Substitutions in a minibinder designed against an archaeal VOC domain-containing protein

The target was a VOC domain-containing protein from a Candidatus Bathyarchaeota archaeon.

Target sequence: MTEESYFCHMIIPSKDYEKSKIFYKNVFNWKVQEQPGTSHIDILPQSGKGISAELDADEAVVVPSIYTTDIDAKLKLIEEFGGKILQGRTIIGNETQLGSFALFEDSNGNKMCLYSEEKMNENEN

Starting minibinder sequence: MDRILKFTIPGSPHEYTLRIRPDGTVILYQDGEKISERRKLSDNQTAERLVMEALISLVIRLYRKAQ

Backbone model:
């Protein structure tokens, strides 16, 4: 039905979580959700509309994620139009029940993630 | 009751567990250690959205060394 891909998540580097929390809370009045036992934090609009971002101290660049329904087809096009595959289509979990992803650079070298809930159980036991 | 899904990812030696609570909270474990927890902060967040966010965060962190 729908073949449209869309941004679904992004990583925003943050070397100072306290400063970032204050920034997003005060500038945009966004919700901030700390992750117990980890070093990353989610930020999102009060309504929950749009995408969430994750603040991450260990990432060097912004990493957007795009939801799509056919990762293999997109990877072929990515290479055709000047992108680079960093990690090919990889299944998350056993029997593809959790989805799949890939990592790539767009034609300008921006690091990106593809994500799909595309399941493989149609073709396996 | 909680929905528990154990899984592995190619290239990782760890066993992961995804725990989805009835209230929509999604908890992720690596070898029995909690590594993330996402609670629903608005009615517009579905459990499926929170699972997607947890999995994307995990795989980006896991494959960070590829950069």
């Amino acid at each position: 039905m729908t073949e449209e891909s869309y941004f679904c998540h992004m990583i925003i580097p943050s070397k100072d979580y306290e400063k970032s929390k204050i920034f997003y809370k005060n500038v945009f009045n966004w919700k901030v959700q700390e992750q117990p036992g980890t070093s990353h934090i989610d930020i999102l609009p009060q309504s929950g509309k749009g995408i969430s971002a994750e603040l991450d101290a260990d990432e060097a660049v912004v990493v957007p994620s795009i939801y799509t329904t056919d990762i293999d087809a997109k990877l072929k096009l990515i290479e055709e139009f000047g992108g680079k595959i960093l990690q090919g289509r990889t299944i998350i979990g056993n029997e593809t029940q959790l989805g799949s992803f890939a990592l790539f650079e767009d034609s300008n070298g921006n690091k990106m993630c593809l994500y799909s809930e595309e399941k493989m159980n149609e073709n396996e036991n | 009751m909680d929905r528990i899904l154990k899984f592995t990812i190619p290239g990782s030696p760890h066993e992961y567990t995804l725990r989805i609570r009835p209230d929509g909270t999604v908890i992720l474990y690596q070898d029995g250690e909690k590594i993330s927890e996402r609670r629903k902060l608005s009615d517009n967040q579905t459990a499926e959205r929170l699972v997607m966010e947890a999995l994307i965060s995990l795989v980006i962190r896991l494959y960070r060394k590829a950069q």

All structures and outcomes below were computed rather than measured, with each effect judged at the modelled interface.

The binder mutant p.Ser42Lys/p.Glu53Pro ranked far lower than the starting design, its parent. Loop residue Ser42 had hydrogen-bonded to the backbone of target Ser47, while helical Glu53 had packed against target His9 and hydrogen-bonded to target Ser52. No reliable complex emerged. Proline may have distorted the helix, although lysine could also have contributed.

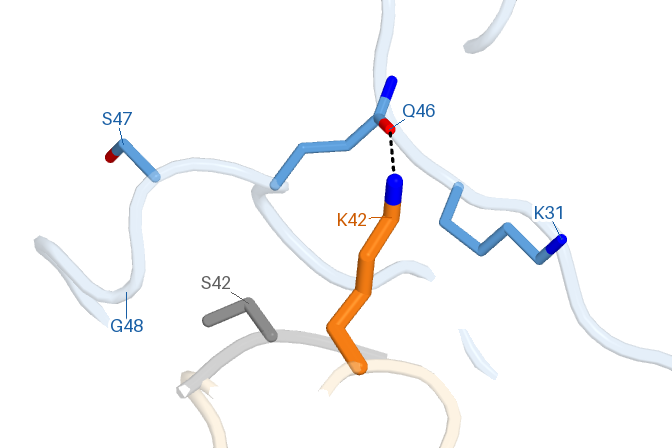
Binder p.Ser42Lys near target Lys31, Ser47 and Gly48, with the old side chain gray, the new one orange and target residues blue. Dashes in these pictures mark polar contacts in a single prediction; the text counts only contacts that most of the models share.

With p.Leu55Glu/p.Ile56Asp, predicted affinity fell sharply. In the parent helix, Leu55 had rested on target Ile92 and Leu98, and Ile56 on target His9, Ser65 and Tyr115. The mutant could not be placed with confidence, plausibly because burying carboxylates at these largely uncharged sites would cost them their hydration.

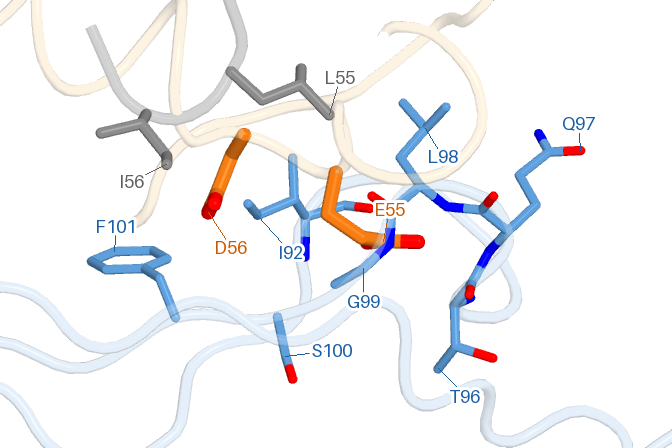
Binder p.Leu55Glu/p.Ile56Asp, laid onto the parent's pose, with target Ile92, Leu98 and Phe101.

The mutant p.Leu18Ser/p.Ser42Gly/p.Arg61Lys ranked about level with the parent, which was retained. Strand residue Leu18 had only grazed target Leu98, and serine made no steady contact. Gly42 lacked the hydrogen bond to target Ser47. On the helix, Lys61 kept the salt bridge to target Glu54 but lost arginine's contacts with target His40 and Asp56. New contacts from binder Glu37 and Arg38 to target His40 may have compensated.

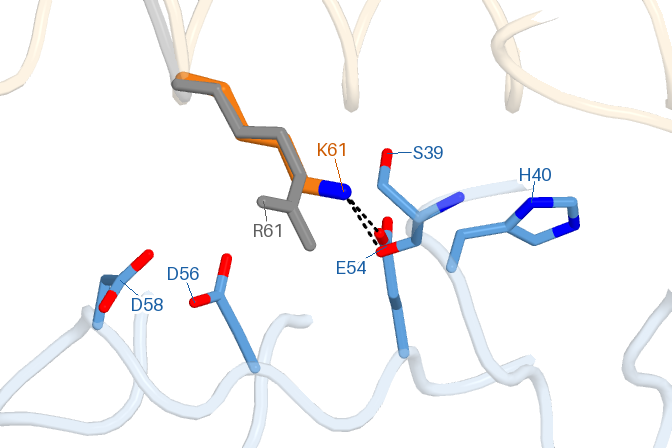
Binder p.Arg61Lys with target His40, Glu54 and Asp56.

The combination p.Arg39Glu/p.Glu53Arg/p.Leu55Phe was predicted to destabilize the complex severely, and its binding mode was unresolved. Loop residue Arg39 had bonded to target Gln33 through its backbone, which glutamate could also supply. Arginine at 53 would have removed a like-charge pairing with target Asp42, but both it and Phe55 added bulk to the helix face, which may have been the greater problem.

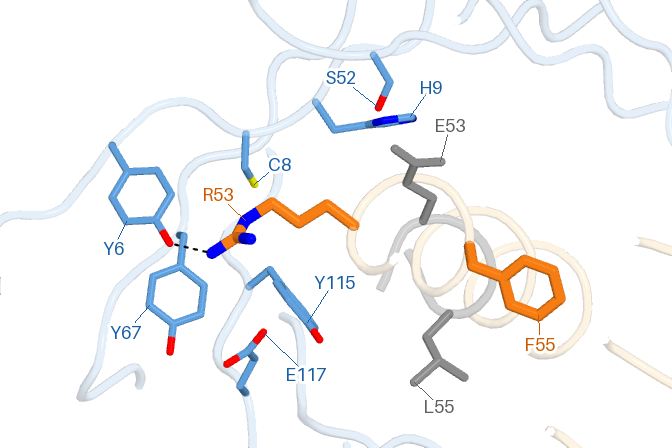
Binder p.Glu53Arg/p.Leu55Phe with target His9, Ser52 and Tyr115.

For p.Arg38Lys/p.Ser42Met/p.Ile56Ala, affinity was expected to drop steeply. Arg38, on a binder strand, had formed salt bridges with target Asp42 and Glu54. Lysine preserved the charge but not the broad guanidinium group, alanine removed most of the packing surface at 56, and methionine lacked the Ser42 hydroxyl. Without a dependable model, these effects could not be separated.

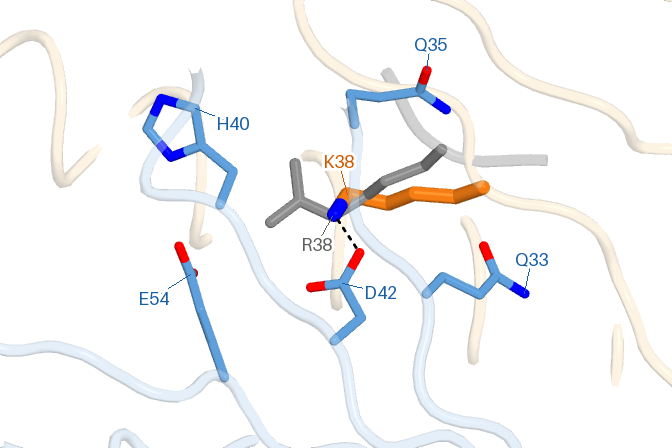
Binder p.Arg38Lys with target Gln35, Asp42 and Glu54.

The mutant p.Arg38Met/p.Leu41Tyr ranked far below the parent and had no convincing docked position. Methionine could not reproduce the Arg38 salt bridges. Loop residue Leu41 had lain against target Lys31 and Gln33, with a backbone hydrogen bond to the former, and a larger ring may have fitted poorly there.

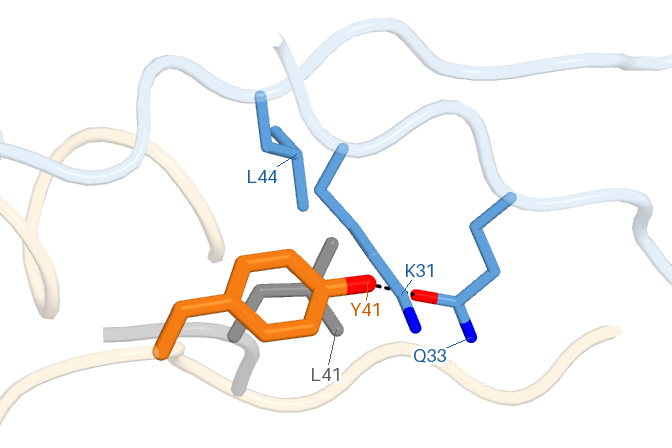
Binder p.Leu41Tyr with target Lys31, Gln33 and Leu44.

The substitutions p.Pro10Gln/p.Ser42Ala/p.Met52Arg were expected to enhance affinity, and this mutant became the parent. On the helix, Arg52 preserved methionine's packing against target Cys8 and Tyr115, and added packing on target Tyr67, a hydrogen bond to target Tyr6 and a salt bridge to target Glu117. Loop residue Gln10 still touched target Thr90 and now bonded to the backbone of target Ile91, partly through its own main chain, which, unlike proline's, carries an amide hydrogen. Ala42 packed against target Ser47 in place of the hydrogen bond. The new polar contacts plausibly explained the gain, but no substitution was tested alone.

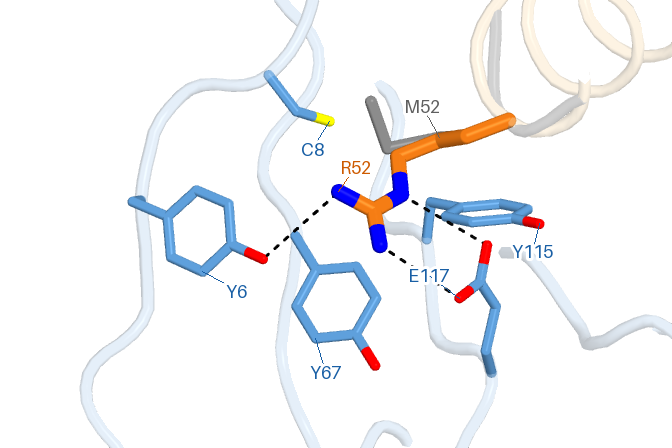
Binder p.Met52Arg with target Tyr6, Cys8, Tyr67, Tyr115 and Glu117.

Predicted affinity fell far below the new parent's with p.Leu5Ala/p.Arg38Gln/p.Leu55Gln, which yielded no trustworthy complex. Strand residue Leu5 had only brushed target Gln97 and Leu98. The likelier causes were the loss of charge facing target Asp42 and Glu54 and the polar amide placed against target Ile92 and Leu98.

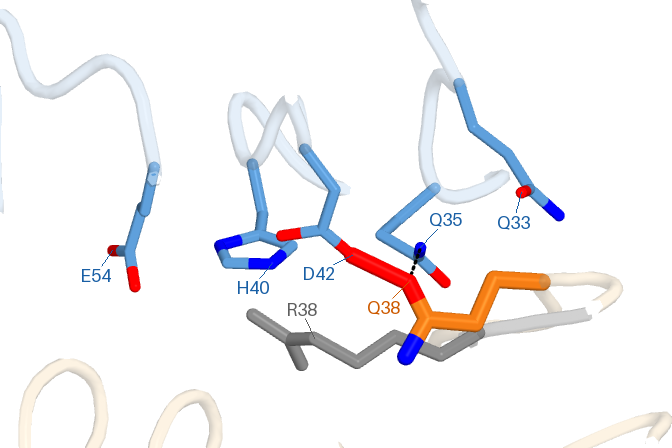
Binder p.Arg38Gln with target Asp42 and Glu54.

The mutant p.Glu37Asp/p.Arg64Ala/p.Gln67Leu ranked much lower, and its placement was uncertain. Strand residue Glu37 had made only marginal contact, and terminal Gln67 none that persisted. Helical Arg64, however, had formed salt bridges with target Asp56 and Glu59, so its truncation was the most plausible cause.

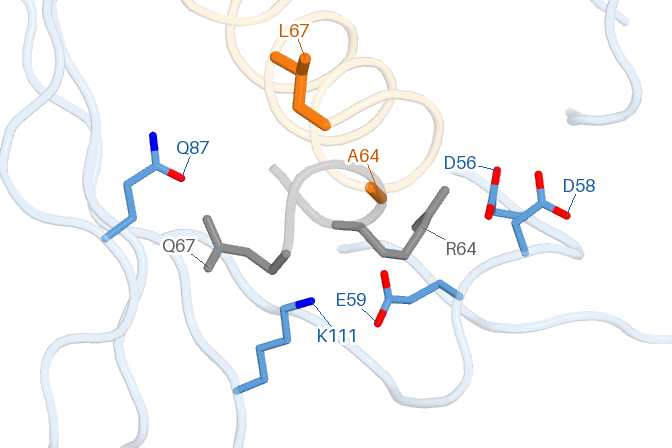
Binder p.Arg64Ala/p.Gln67Leu with target Asp56, Asp58 and Glu59.

The set p.Phe7Trp/p.Leu41Ile/p.Val59Leu was predicted to destabilize the complex greatly. Strand residue Phe7 had covered target Ile92, Gly93 and Leu98, Leu41 had met target Lys31 and Gln33, and helical Val59 had touched target Ile92 and Phe101. All the replacements were hydrophobic, suggesting that size or branching mattered, but no credible structure was available to show where.

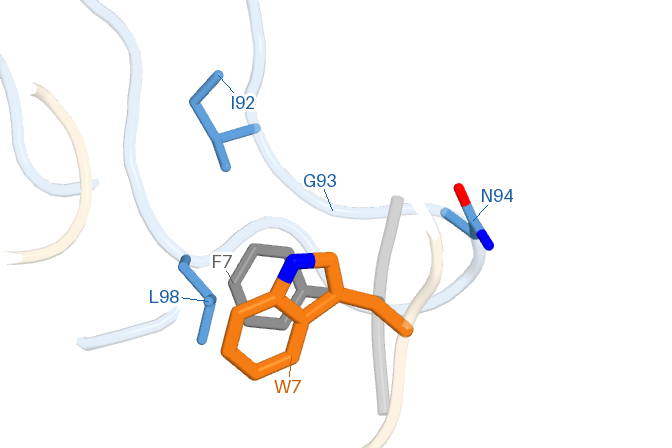
Binder p.Phe7Trp with target Ile92, Gly93 and Leu98.

With p.Arg38Phe/p.Arg39Lys/p.Ser57Phe, predicted affinity dropped markedly. Phe38 packed against target His40, Asp42 and Glu54 without forming salt bridges, and Lys39 lost the backbone bond to target Gln33. Helical Phe57 traded a hydrogen bond to target Glu54 for packing, and binder Arg61 also lost its salt bridge to that residue. Surrounding a carboxylate with aromatic rings while removing its polar partners was probably costly.

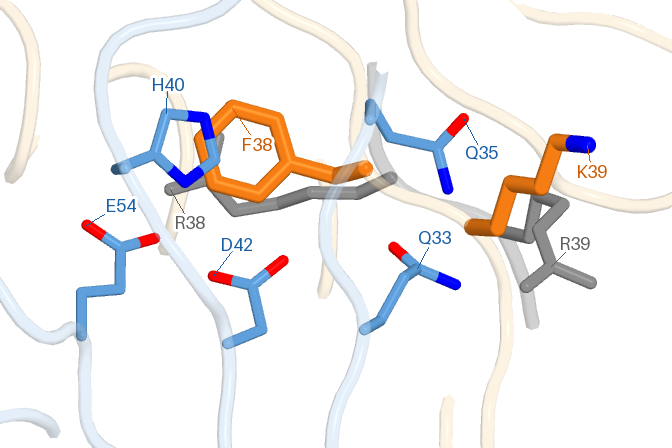
Binder p.Arg38Phe/p.Arg39Lys with target Gln33, Asp42 and Glu54.

The pair p.Gln10Val/p.Val59Phe ranked well beneath the parent, a large decline. Val10 lost glutamine's contacts with target Thr90 and Ile91. Phe59 reached further than valine, to target Gln87, Leu103 and Cys113, but binder Leu55 separated from target Ile92, and binder Phe7 from target Gly93. The ring may have displaced that target segment.

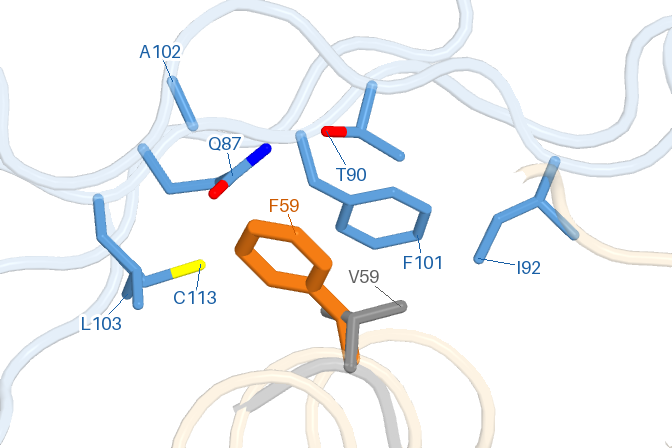
Binder p.Val59Phe with target Gln87, Ile92, Phe101, Leu103 and Cys113.

The mutant p.Ile56Trp/p.Val59Trp was expected to reduce affinity greatly. Both indoles packed broadly, each reaching target Phe101 and Cys113, and they hydrogen-bonded to target Ser65 and Thr90, respectively. Yet the unchanged binder Gln10 lost its bonds to target Ile91. Added bulk on this helix face apparently came at the expense of the neighboring fit.

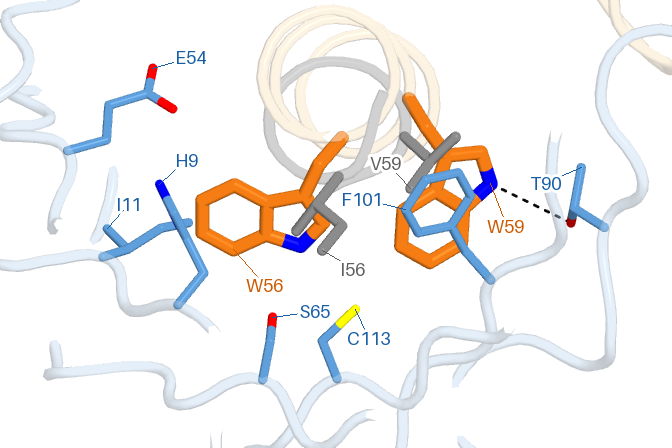
Binder p.Ile56Trp/p.Val59Trp with target His9, Ser65, Thr90, Phe101 and Cys113.

For p.Ser36Gln/p.Arg38Asp/p.Ala42Asn, the ranking was far lower and no binding mode was established. Strand residue Ser36 had scarcely reached the target, and Ala42 had rested on target Ser47. Aspartate at 38 reversed the charge facing target Asp42 and Glu54, making repulsion a likely contributor.

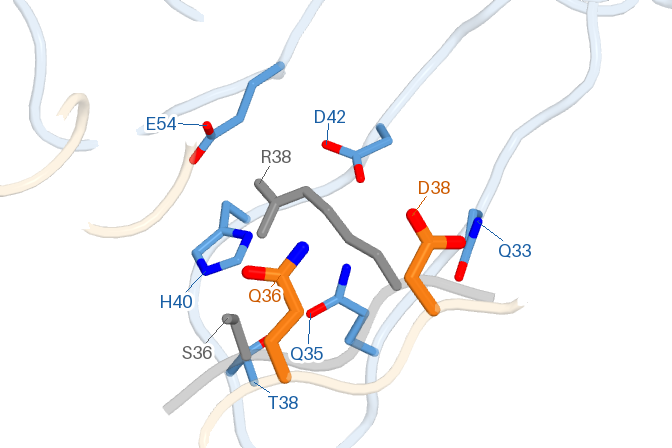
Binder p.Ser36Gln/p.Arg38Asp, laid onto the parent's pose, with target Gln35, Asp42 and Glu54.

Predicted affinity was essentially unchanged by p.Leu5Lys/p.Asn44Ser, and the parent was kept. Lys5, like leucine, stayed at the fringe near target Leu98. Loop residue Asn44 had packed against target Gly48 and bonded to its backbone, whereas serine bonded to the backbones of both target Ser47 and Gly48, apparently an even exchange.

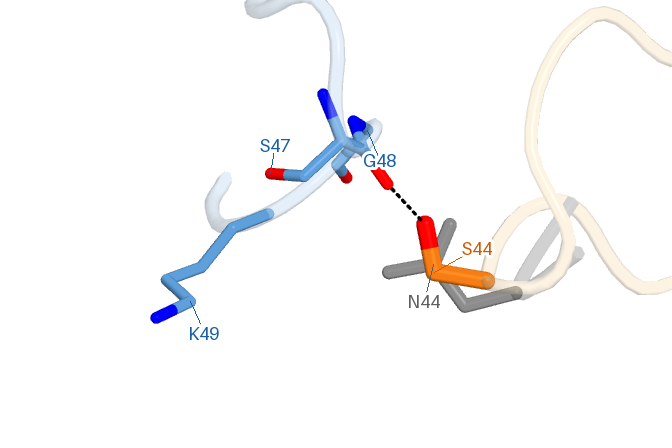
Binder p.Asn44Ser with target Ser47, Gly48 and Lys49.

The substitutions p.Gln10Ser/p.Glu53His/p.Ile56His were predicted to destabilize the complex strongly. Ser10 lost glutamine's hold on target Thr90 and Ile91, and His56 no longer touched target Ser65. His53 gained a hydrogen bond to target Asp42 but left target His9. The binder shifted, and its Asn44 and Arg49 lost their bonds to target Gly48, suggesting that the local gain did not offset a poorer overall fit.

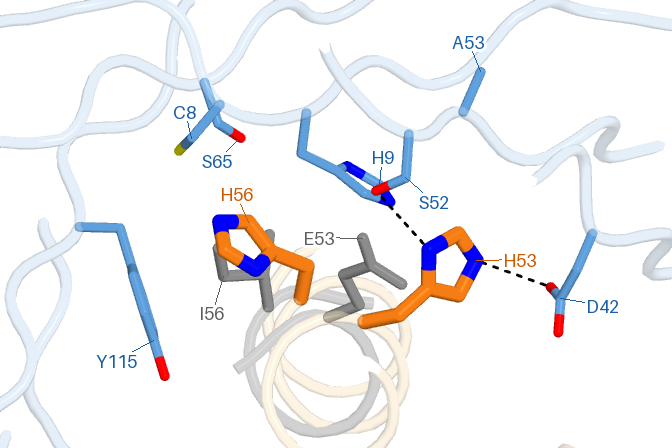
Binder p.Glu53His/p.Ile56His with target His9, Asp42, Ser52, Ser65 and Tyr115.

The mutant p.Ile9Val/p.Ile60Val ranked alongside the parent and was not carried forward. In the loop, Val9 only skimmed target Ile92, against which isoleucine had packed. On the helix, Val60 maintained contact with target Ile11 and Cys113. Both sites seemed to tolerate the loss of a methyl group.

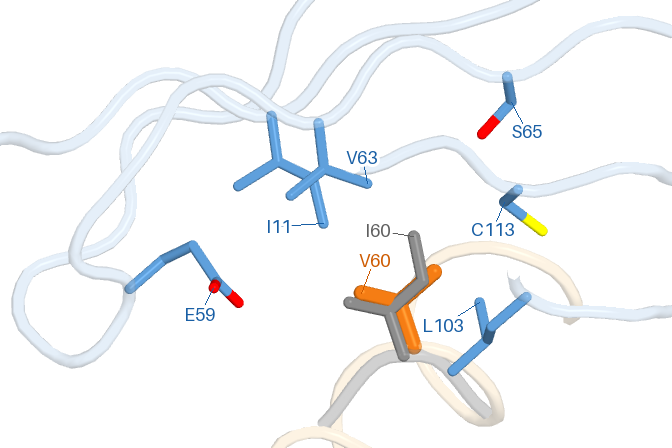
Binder p.Ile60Val with target Ile11 and Cys113.

With p.Asn44Ser/p.Val59Ser, predicted affinity rose, and the mutant became the parent. Ser44 again bonded to the backbones of target Ser47 and Gly48. Ser59 kept valine's contact with target Phe101 but not with target Ile92. Elsewhere, binder Lys34 bonded to the backbone of target Pro36, and binder Glu37 and Arg39 packed on target Gln35, while some helix contacts lapsed. Because p.Asn44Ser had been neutral alongside p.Leu5Lys, the smaller residue at 59 may have been responsible, perhaps by easing crowding, although its own contacts did not explain the gain.

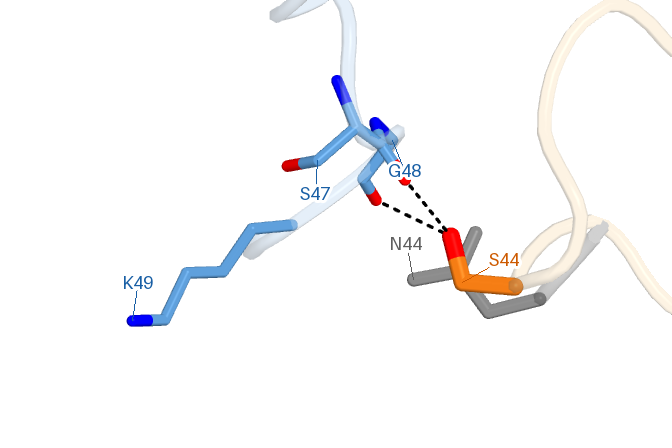
Binder p.Asn44Ser beside target Ser47 and Gly48.

The mutant p.Arg38Phe/p.Ile56Met/p.Leu58Phe ranked far lower than this parent and gave no reliable arrangement of the two chains. Phenylalanine at 38 removed the groups that had bonded to target His40, Asp42 and Glu54, and flexible methionine replaced branched Ile56 against target His9, Ser65 and Tyr115. Helical Leu58 had no steady target contact, so any effect there was probably indirect.

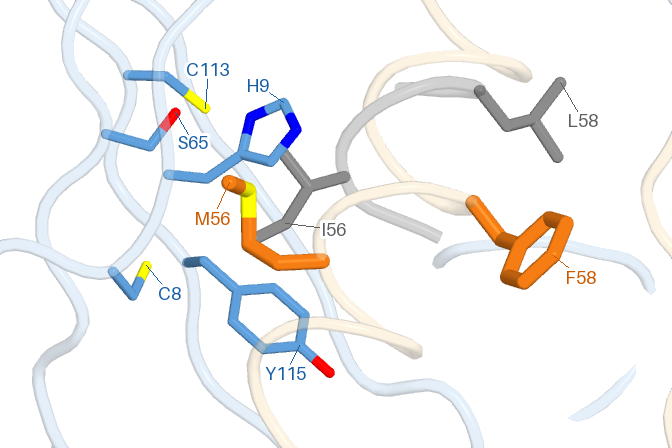
Binder p.Ile56Met/p.Leu58Phe with target His9, Ser65 and Tyr115.

The best design overall was p.Pro10Gln/p.Ser42Ala/p.Asn44Ser/p.Met52Arg/p.Val59Ser, which ranked higher than the starting design and had a confidently predicted interface.

Final sequence: MDRILKFTIQGSPHEYTLRIRPDGTVILYQDGEKISERRKLADSQTAERLVREALISLSIRLYRKAQ

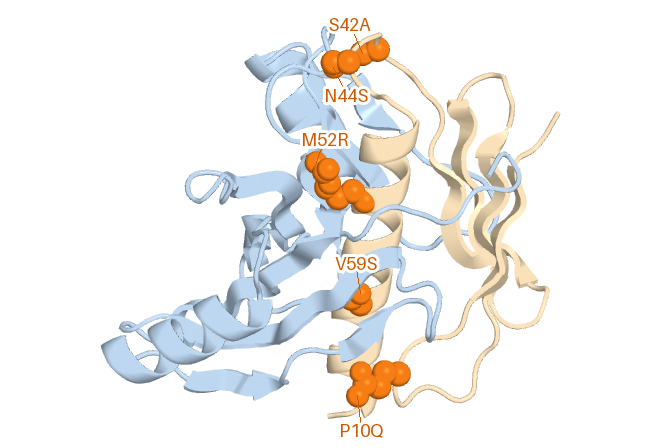
The final complex, with the target pale blue, the binder pale orange and side chains differing from the start shown as orange spheres.

For this target, the predictions favored a closely fitted binder helix bordered by polar contacts. Leu55 against target Ile92, Ile56 against target His9, Ser65 and Tyr115, and isoleucine or valine at 60 against target Cys113 formed the hydrophobic center, with binder Phe7 and Leu41 packing on either side. Arginine was favored at 38 for target Asp42 and Glu54, at 52 for target Glu117 and the nearby tyrosines, and at 64 for target Asp56 and Glu59. The best design also kept Glu53 against target His9 and Ser52, used Gln10 to bond to the backbone of target Ile91, and had small residues at 42, 44 and 59.

The predictions disfavored replacing binder Arg38, Glu53, Leu55 or Ile56, enlarging residue 59, and placing aromatic rings against the target's acidic patch, even when the rings added contacts. Because substitutions were always made in combination, these preferences remained inferences about individual positions.